The target is a photolyase/cryptochrome alpha/beta domain-containing protein from Verrucomicrobiota.

Target sequence: MKTLVWLHGDSLSEADPAAVRYPEAERVFVFDRPFLERTKLSFQRIFFLYECAVEAAHEIRLGETVAELREAMRERGAEKVAVTKSVSPRWKELVQELKKEVEVEVVPAVDLVAVPEEYEAKRFTPFWKKFGREWGA

Starting nanobody, numbered sequentially along its chain: EVQLVESGGGLVQPGGSLTLSCAASGSTFSIWAMAWYRQAPGKKRELVAGINIYGIFEYMDSVKGRFTISRDNAKNSVYLQMNSLRAEDTAVYYCAALIYHRSILDLYWGQGTLVTVSS

In silico complex, binder last:
């Protein structure tokens, strides 16, 4: 079953549990246009987010998250989306909407048992982690 | 394919002025944001001025009041008017743009234009 990994703002890194679980899968990040239109993010924050996303994801999209993920799946012939669990209410809403249309596997958040040997501290700064949580996916 | 071309760099004395321009050309595309970055030798690249995703002009603190960004949408061009130049403004200036086509977002950089402020 071909899998697409959805990277969201709460876990935007190469060490994302869903990315680790499916190392051969393509990873996609979505800049959610409706969310960005409601927020007043500085230019510096947007560019910083982009730079983090390009290091973690194979493709970066701009649009409505559910629609963009469906299109990314269609383009690749993917049958399932794997995504790391988040406590964010917006993440939960997006997953509920996505499940209405495609198969979604929710991967548990970071587990100390499965840290890869080649793991590096290319982790996002505290500011990005906080910002990613408010971003909600 | 999108190309960004900078121009306007050169040698200028302290207190002088320069205008940088950046033109975006290519196939069908949409520009989401554009900015000027600079990098001095041995320094990290830093944002100087830009037009954010909401269409608002933003400036780093050290250039406010001295630099003015403007745009010409008909020409897909952005300009940086630099006044009251100082030695610390010496750097290679790069134009950057976040551009999307068919929902795919990509970052494009120009080749850079050198600005030297020297007494």
């Amino acid at each position: 079953m071909k899998t697409l990994v959805w990277l969201h703002g709460d876990s935007l890194s190469e060490a994302d549990p869903a990315a680790v679980r499916y190392p051969e899968a393509e990873r996609v990040f979505v800049f959610d246009r409706p969310f960005l239109e409601r927020t007043k993010l500085s230019f510096q924050r947007i560019f910083f987010l982009y730079e983090c996303a390009v290091e973690a994801a194979h493709e970066i999209r701009l649009g409505e998250t559910v629609a963009e993920l469906r299109e990314a799946m269609r383009e690749r012939g993917a049958e399932k989306v794997a995504v790391t669990k988040s406590v964010s209410p917006r993440w939960k809403e997006l997953v509920q909407e996505l499940k209405k249309e495609v198969e979604v596997e929710v991967v548990p958040a970071v587990d100390l048992v499965a840290v890869p040997e080649e793991y590096e501290a290319k982790r996002f700064t505290p500011f990005w982690k906080k910002f990613g949580r408010e971003w909600g996916a | 394919e999108v190309q960004l071309v900078e121009s306007g760099g050169g040698l200028v004395q302290p207190g002088g002025s320069l205008t940088l321009s950046c033109a975006a050309s290519g196939s069908t595309f949409s520009i989401w944001a554009m900015a000027w970055y600079r990098q001095a030798p041995g320094k990290k690249r830093e944002l100087v001025a830009g037009i954010n995703i909401y269409g608002i002009f933003e400036y780093m603190d050290s250039v406010k009041g001295r630099f003015t960004i403007s745009r010409d949408n008909a020409k897909n061009s952005v300009y940086l008017q630099m006044n009251s130049l100082r030695a610390e403004d010496t750097a290679v200036y790069y134009c950057a743009a976040l551009i999307y086509h068919r929902s795919i977002l990509d970052l494009y950089w120009g080749q850079g234009t050198l600005v030297t402020v020297s007494s």

All structures and outcomes here are a structural model's predictions, plausible but never checked by measurement.

## Round 1: M34I

The binder's Met34, in CDR1, only grazes target Phe43. For this binder, M34I is predicted to be binding-neutral. Isoleucine makes the same marginal contact, which probably explains why little changes. Met34 stays.

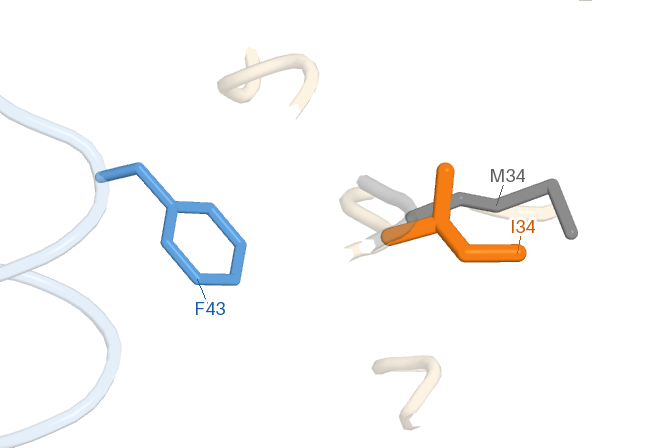
M34I beside target Phe43, with the old side chain gray, the new one orange and the target's residue blue. Only one of the repeated predictions is pictured each time, with dashes for its possible hydrogen bonds; the text follows the consensus of the predictions, so the two can differ.

## Round 2: F57I

Phe57, in the binder's CDR2, has no lasting contact with the target. The F57I variant's predicted affinity is about maintained. Ile57 finds no partner either, and small gains and losses elsewhere in CDR2 seem to cancel. Phe57 stays.

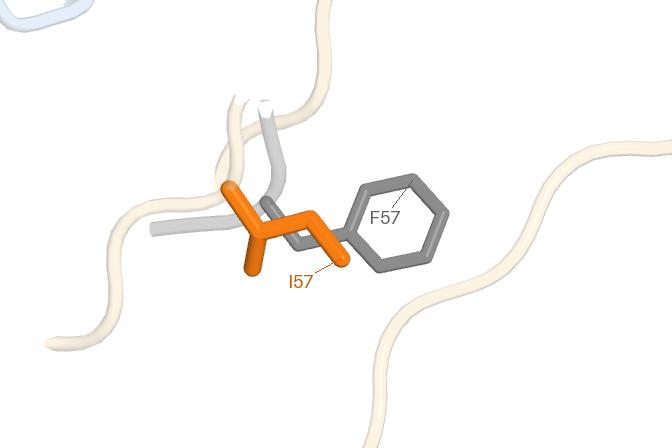
F57I, with the old binder laid onto the new pose and no target residue close enough to draw.

## Round 3: L98T

The binder's Leu98, in CDR3, rests against target Phe47 and Tyr50. In two words, the prediction for L98T is far worse. The variant cannot be placed reliably on the target, so its contacts are unknown. Threonine is probably too small and polar to cover these aromatic rings, and Leu98 stays.

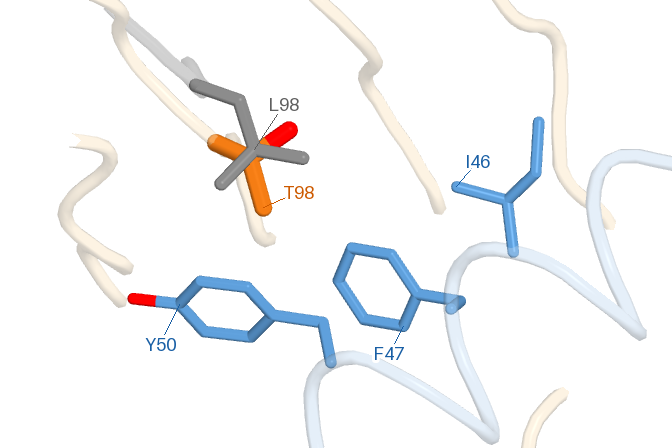
L98T with target Ile46, Phe47 and Tyr50.

## Round 4: A35Y

Ala35, in CDR1, touches target Phe43. If the binder takes on A35Y, its engagement with the target is expected to be impaired. Tyrosine reaches both target Phe43 and Phe47, so the contacts alone do not explain the loss, though the ring may crowd a tight space. Ala35 stays.

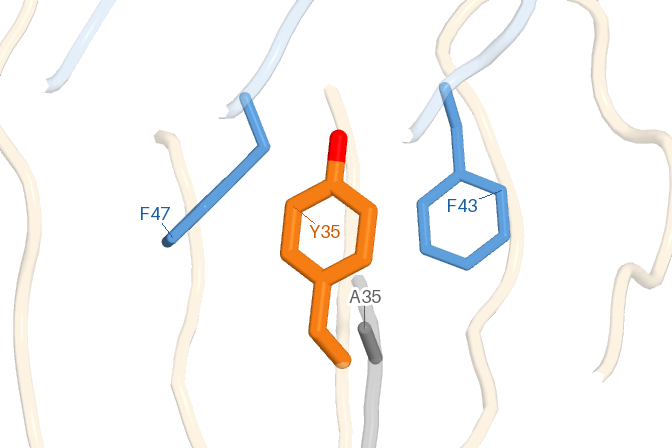
A35Y with target Phe43 and Phe47.

## Round 5: R102W

The binder's Arg102, in CDR3, just brushes target Arg61. R102W is worth a look because it greatly impairs predicted binding. Tryptophan makes equally little contact, but the binder shifts on the target, perhaps because the bulky ring disturbs the loop. Arg102 stays.

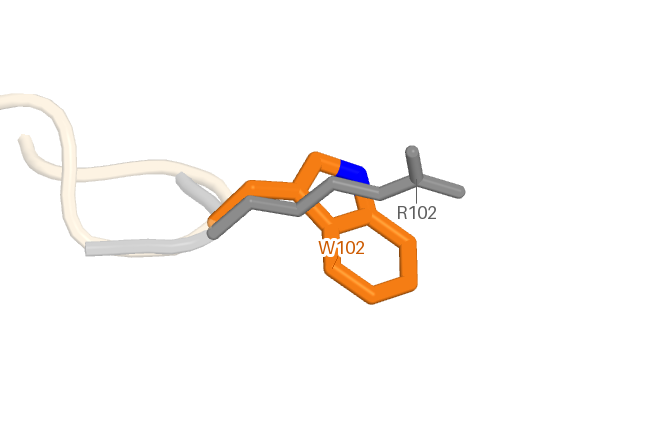
R102W, with no target residue near enough to be shown.

## Round 6: I104Y

Ile104, in the binder's CDR3, lies against Glu59 and Arg61 on a target strand. I104Y leaves the modelled hold looser than that of the best design so far. Tyrosine keeps both contacts and adds hydrogen bonds to target Glu59, Arg61 and Glu75. These do not explain the decline, though a longer, more polar side chain may cost more to immobilize and strip of water. Ile104 stays.

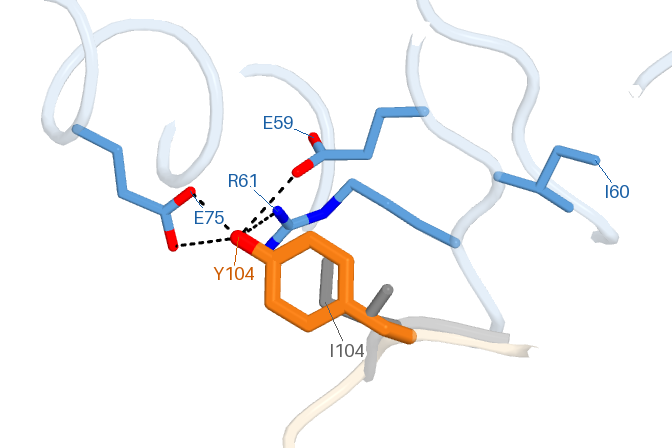
I104Y with target Glu59, Ile60, Arg61 and Glu75.

## Round 7: S103W

The binder's Ser103, in CDR3, pairs backbone to backbone with target Leu62 and hydrogen-bonds to target Glu68. For this binder, S103W is predicted to hinder binding severely. The backbone bond survives, but tryptophan merely leans on Glu68. The lost hydrogen bond and added bulk are the likely causes. Ser103 stays.

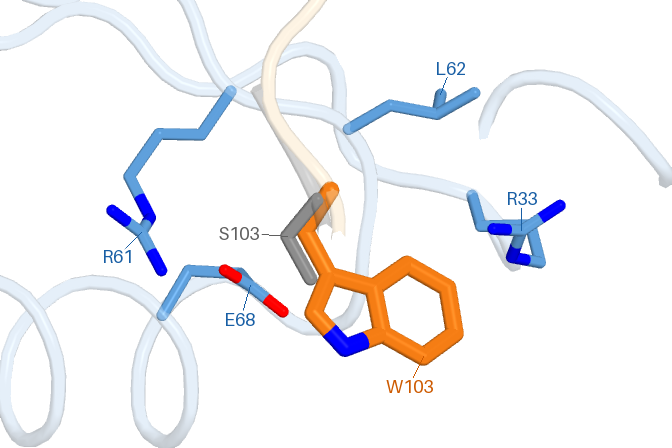
S103W with target Arg33, Arg61, Leu62 and Glu68.

## Round 8: I53D

Ile53, in the binder's CDR2, makes nonpolar contact with target Leu36 and Ile46. The I53D variant's predicted affinity increases greatly. Aspartate forms a salt bridge with target Arg33, which apparently outweighs the like charge of nearby target Glu37.

Neighbouring binder residues adjust too: Trp32 gains a hydrogen bond to target Glu37 and Asn52 one to the backbone of target Leu41, while Tyr54 trades target Leu36 for Glu37. This becomes the best design so far.

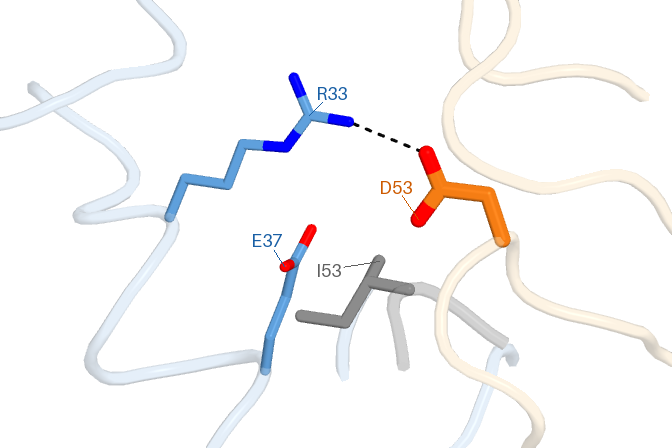
I53D with target Arg33 and Glu37, the old binder laid onto the new pose.

## Round 9: W32F

The binder's Trp32, in CDR1, sits among target Phe31, Leu36, Ile46 and Leu62 and hydrogen-bonds to Glu37. In a word, the prediction for W32F is neutral. Phenylalanine gives up Phe31 and the hydrogen bond but keeps the other three contacts, suggesting that nonpolar cover is what counts. Trp32 stays.

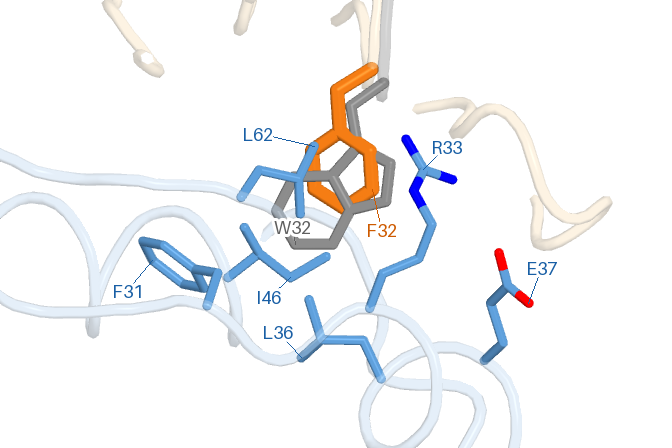
W32F with target Phe31, Arg33, Leu36, Glu37, Ile46 and Leu62.

## Round 10: E58S

Glu58, in CDR2, lies against target Ser42 and hydrogen-bonds to it and to the backbone of target Phe43 and Gln44. If the binder takes on E58S, its engagement is predicted to suffer. Serine only skims Phe43 and Gln44, and is probably too small to stay in close contact. Glu58 stays.

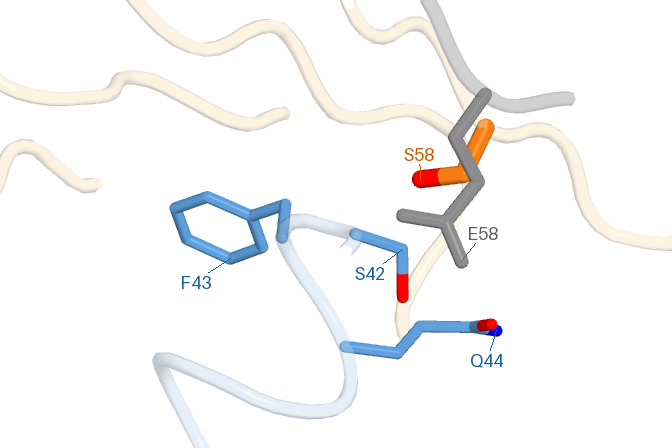
E58S with target Ser42, Phe43 and Gln44.

## Round 11: I104R

The binder's Ile104 still lies across target Glu59 and Arg61. I104R is of interest because it impairs predicted binding. Arginine forms a salt bridge with Glu59 but loses Arg61, and binder Trp32 loses its bond to target Glu37. As with tyrosine, new polar bonds seem a poor trade for isoleucine's compact fit. Ile104 stays.

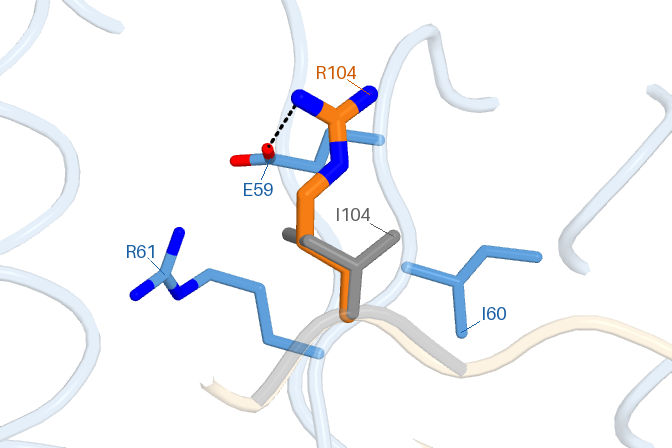
I104R with target Glu59, Ile60 and Arg61.

## Round 12: D106N

Asp106, in the binder's CDR3, scarcely reaches target Tyr50. D106N leaves the computed hold about as it is in the best design so far. Asparagine is just as peripheral, so the charge probably matters little. Asp106 stays.

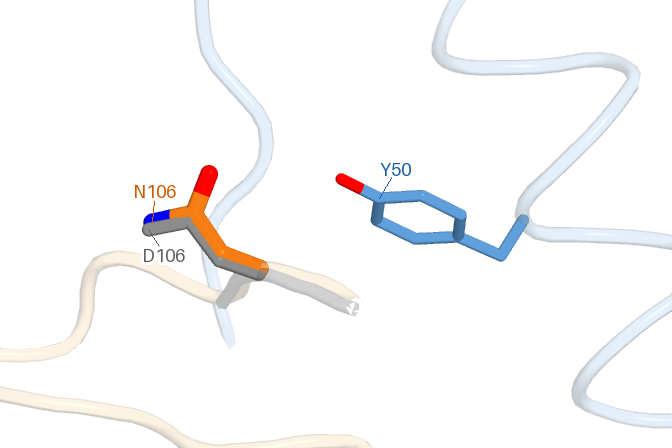
D106N with target Tyr50.

## Round 13: D53F

The binder's Asp53 pairs with target Arg33, close to target Glu37. For this binder, D53F is predicted to hinder binding greatly. Phenylalanine finds no stable contact, and binder Trp32 and Tyr54 each lose a hydrogen bond. Together with round 8, this points to the salt bridge as the position's main contribution. Asp53 stays.

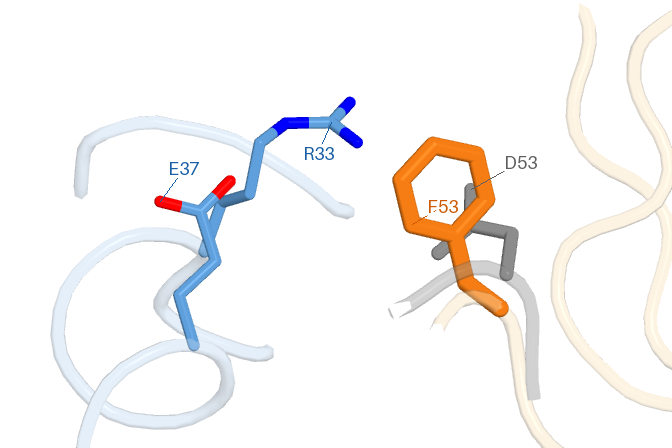
D53F with target Arg33 and Glu37.

## Round 14: A33I

Ala33, in the binder's CDR1, touches only target Phe43. The A33I variant's predicted affinity increases. Isoleucine spans target Phe43, Ile46 and Phe47, probably filling space along this hydrophobic helix face. Among other adjustments, binder Ala35 and Ala96 now meet Phe47, while binder Trp32 loses its bond to target Glu37. The replacement joins I53D in the best design so far.

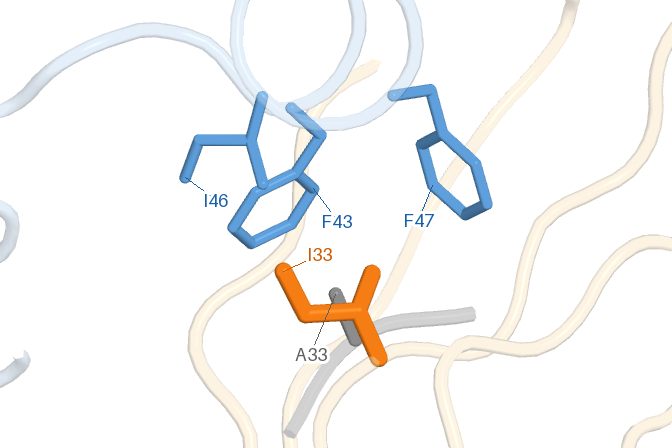
A33I with target Phe43, Ile46 and Phe47.

## Round 15: Y54D

The binder's Tyr54, in CDR2, now has only glancing contact with target Arg33 and Glu37. Summed up in a word, Y54D is predicted to be neutral. Aspartate sits near the like-charged Glu37, but water may screen the repulsion at this loosely engaged position. Tyr54 stays.

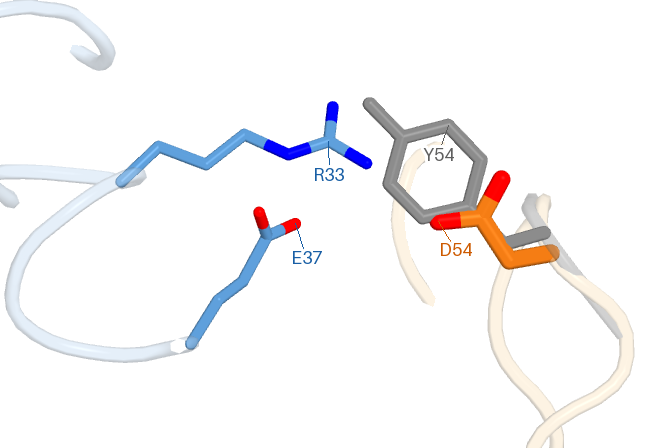
Y54D with target Arg33 and Glu37.

## Round 16: L98F

The binder's Leu98 still covers target Phe47 and Tyr50. If the binder takes on L98F, its engagement is expected to be preserved. Phenylalanine keeps both contacts and adds target Ile46, but binder Ile33 loses Phe47 and binder Leu105 loses Tyr50. The ring seems to supply the needed nonpolar bulk at some cost to its neighbours. Leu98 stays.

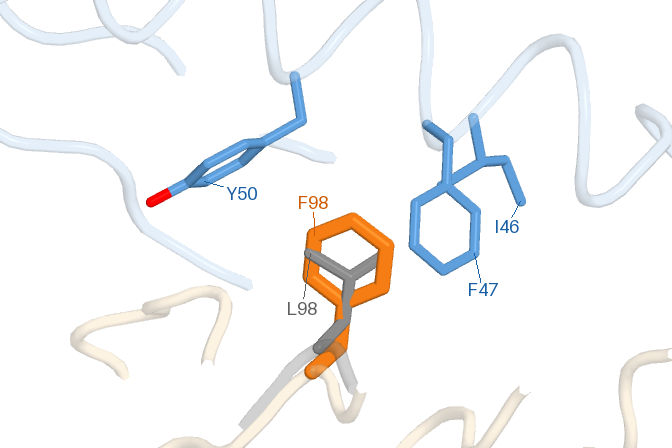
L98F with target Ile46, Phe47 and Tyr50.

## Round 17: E58T

The binder's Glu58 now rests on target Ser42 and Phe43 and hydrogen-bonds to the Phe43 backbone. E58T is worth a look because it hardly moves predicted binding. Threonine loses the hydrogen bond but, unlike serine, stays against Phe43, which may suffice. A new salt bridge between binder framework residue Arg45 and target Glu51 may also compensate. Glu58 stays.

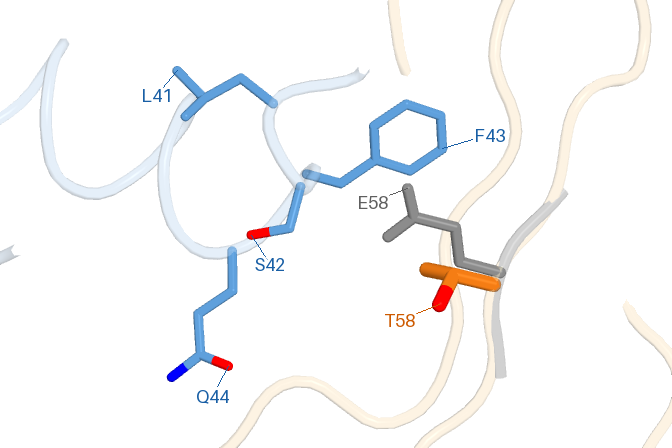
E58T with target Leu41, Ser42, Phe43 and Gln44.

## The resulting design

The best design overall carries I53D and A33I, and is predicted to bind far better than the starting nanobody.

Its sequence: EVQLVESGGGLVQPGGSLTLSCAASGSTFSIWIMAWYRQAPGKKRELVAGINDYGIFEYMDSVKGRFTISRDNAKNSVYLQMNSLRAEDTAVYYCAALIYHRSILDLYWGQGTLVTVSS

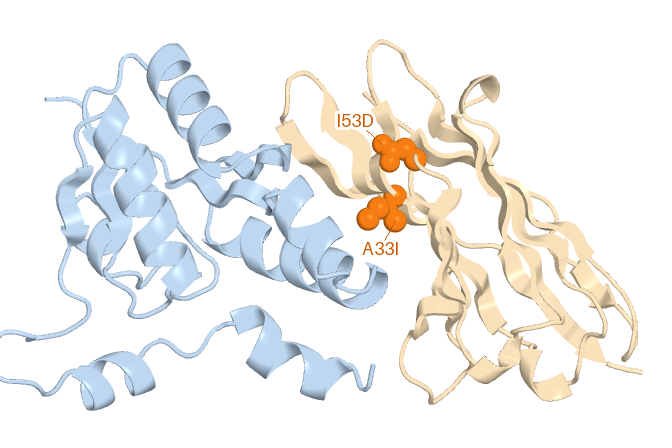
The whole final complex, with the target pale blue, the binder pale orange and the side chains from A33I and I53D as orange spheres.

## What this target wants

The predictions favor nonpolar cover for the target helix bearing Phe43, Ile46, Phe47 and Tyr50, supplied largely by binder Ile33, Leu98 and Leu107. Position 33 does better with isoleucine than alanine, position 98 accepts leucine or phenylalanine, and position 35 prefers alanine to tyrosine. At binder position 32, either tryptophan or phenylalanine covers the adjoining patch around target Leu36 and Leu62.

They also favor aspartate at binder position 53, facing target Arg33, and glutamate or threonine at 58, against target Phe43. In CDR3, Ser103 and Leu105 make backbone bonds to target Leu62 and Ile60, with the compact Ile104 between them.

The replacements to avoid, by these predictions, are a hydrophobic residue at binder position 53, threonine at 98, serine at 58, tryptophan at 102 or 103, and long polar side chains at 104. Positions 34, 54, 57 and 106 each tolerate the one replacement tried. Extra contacts alone are a poor guide, since tyrosine at 35 or 104 adds them while lowering predicted binding.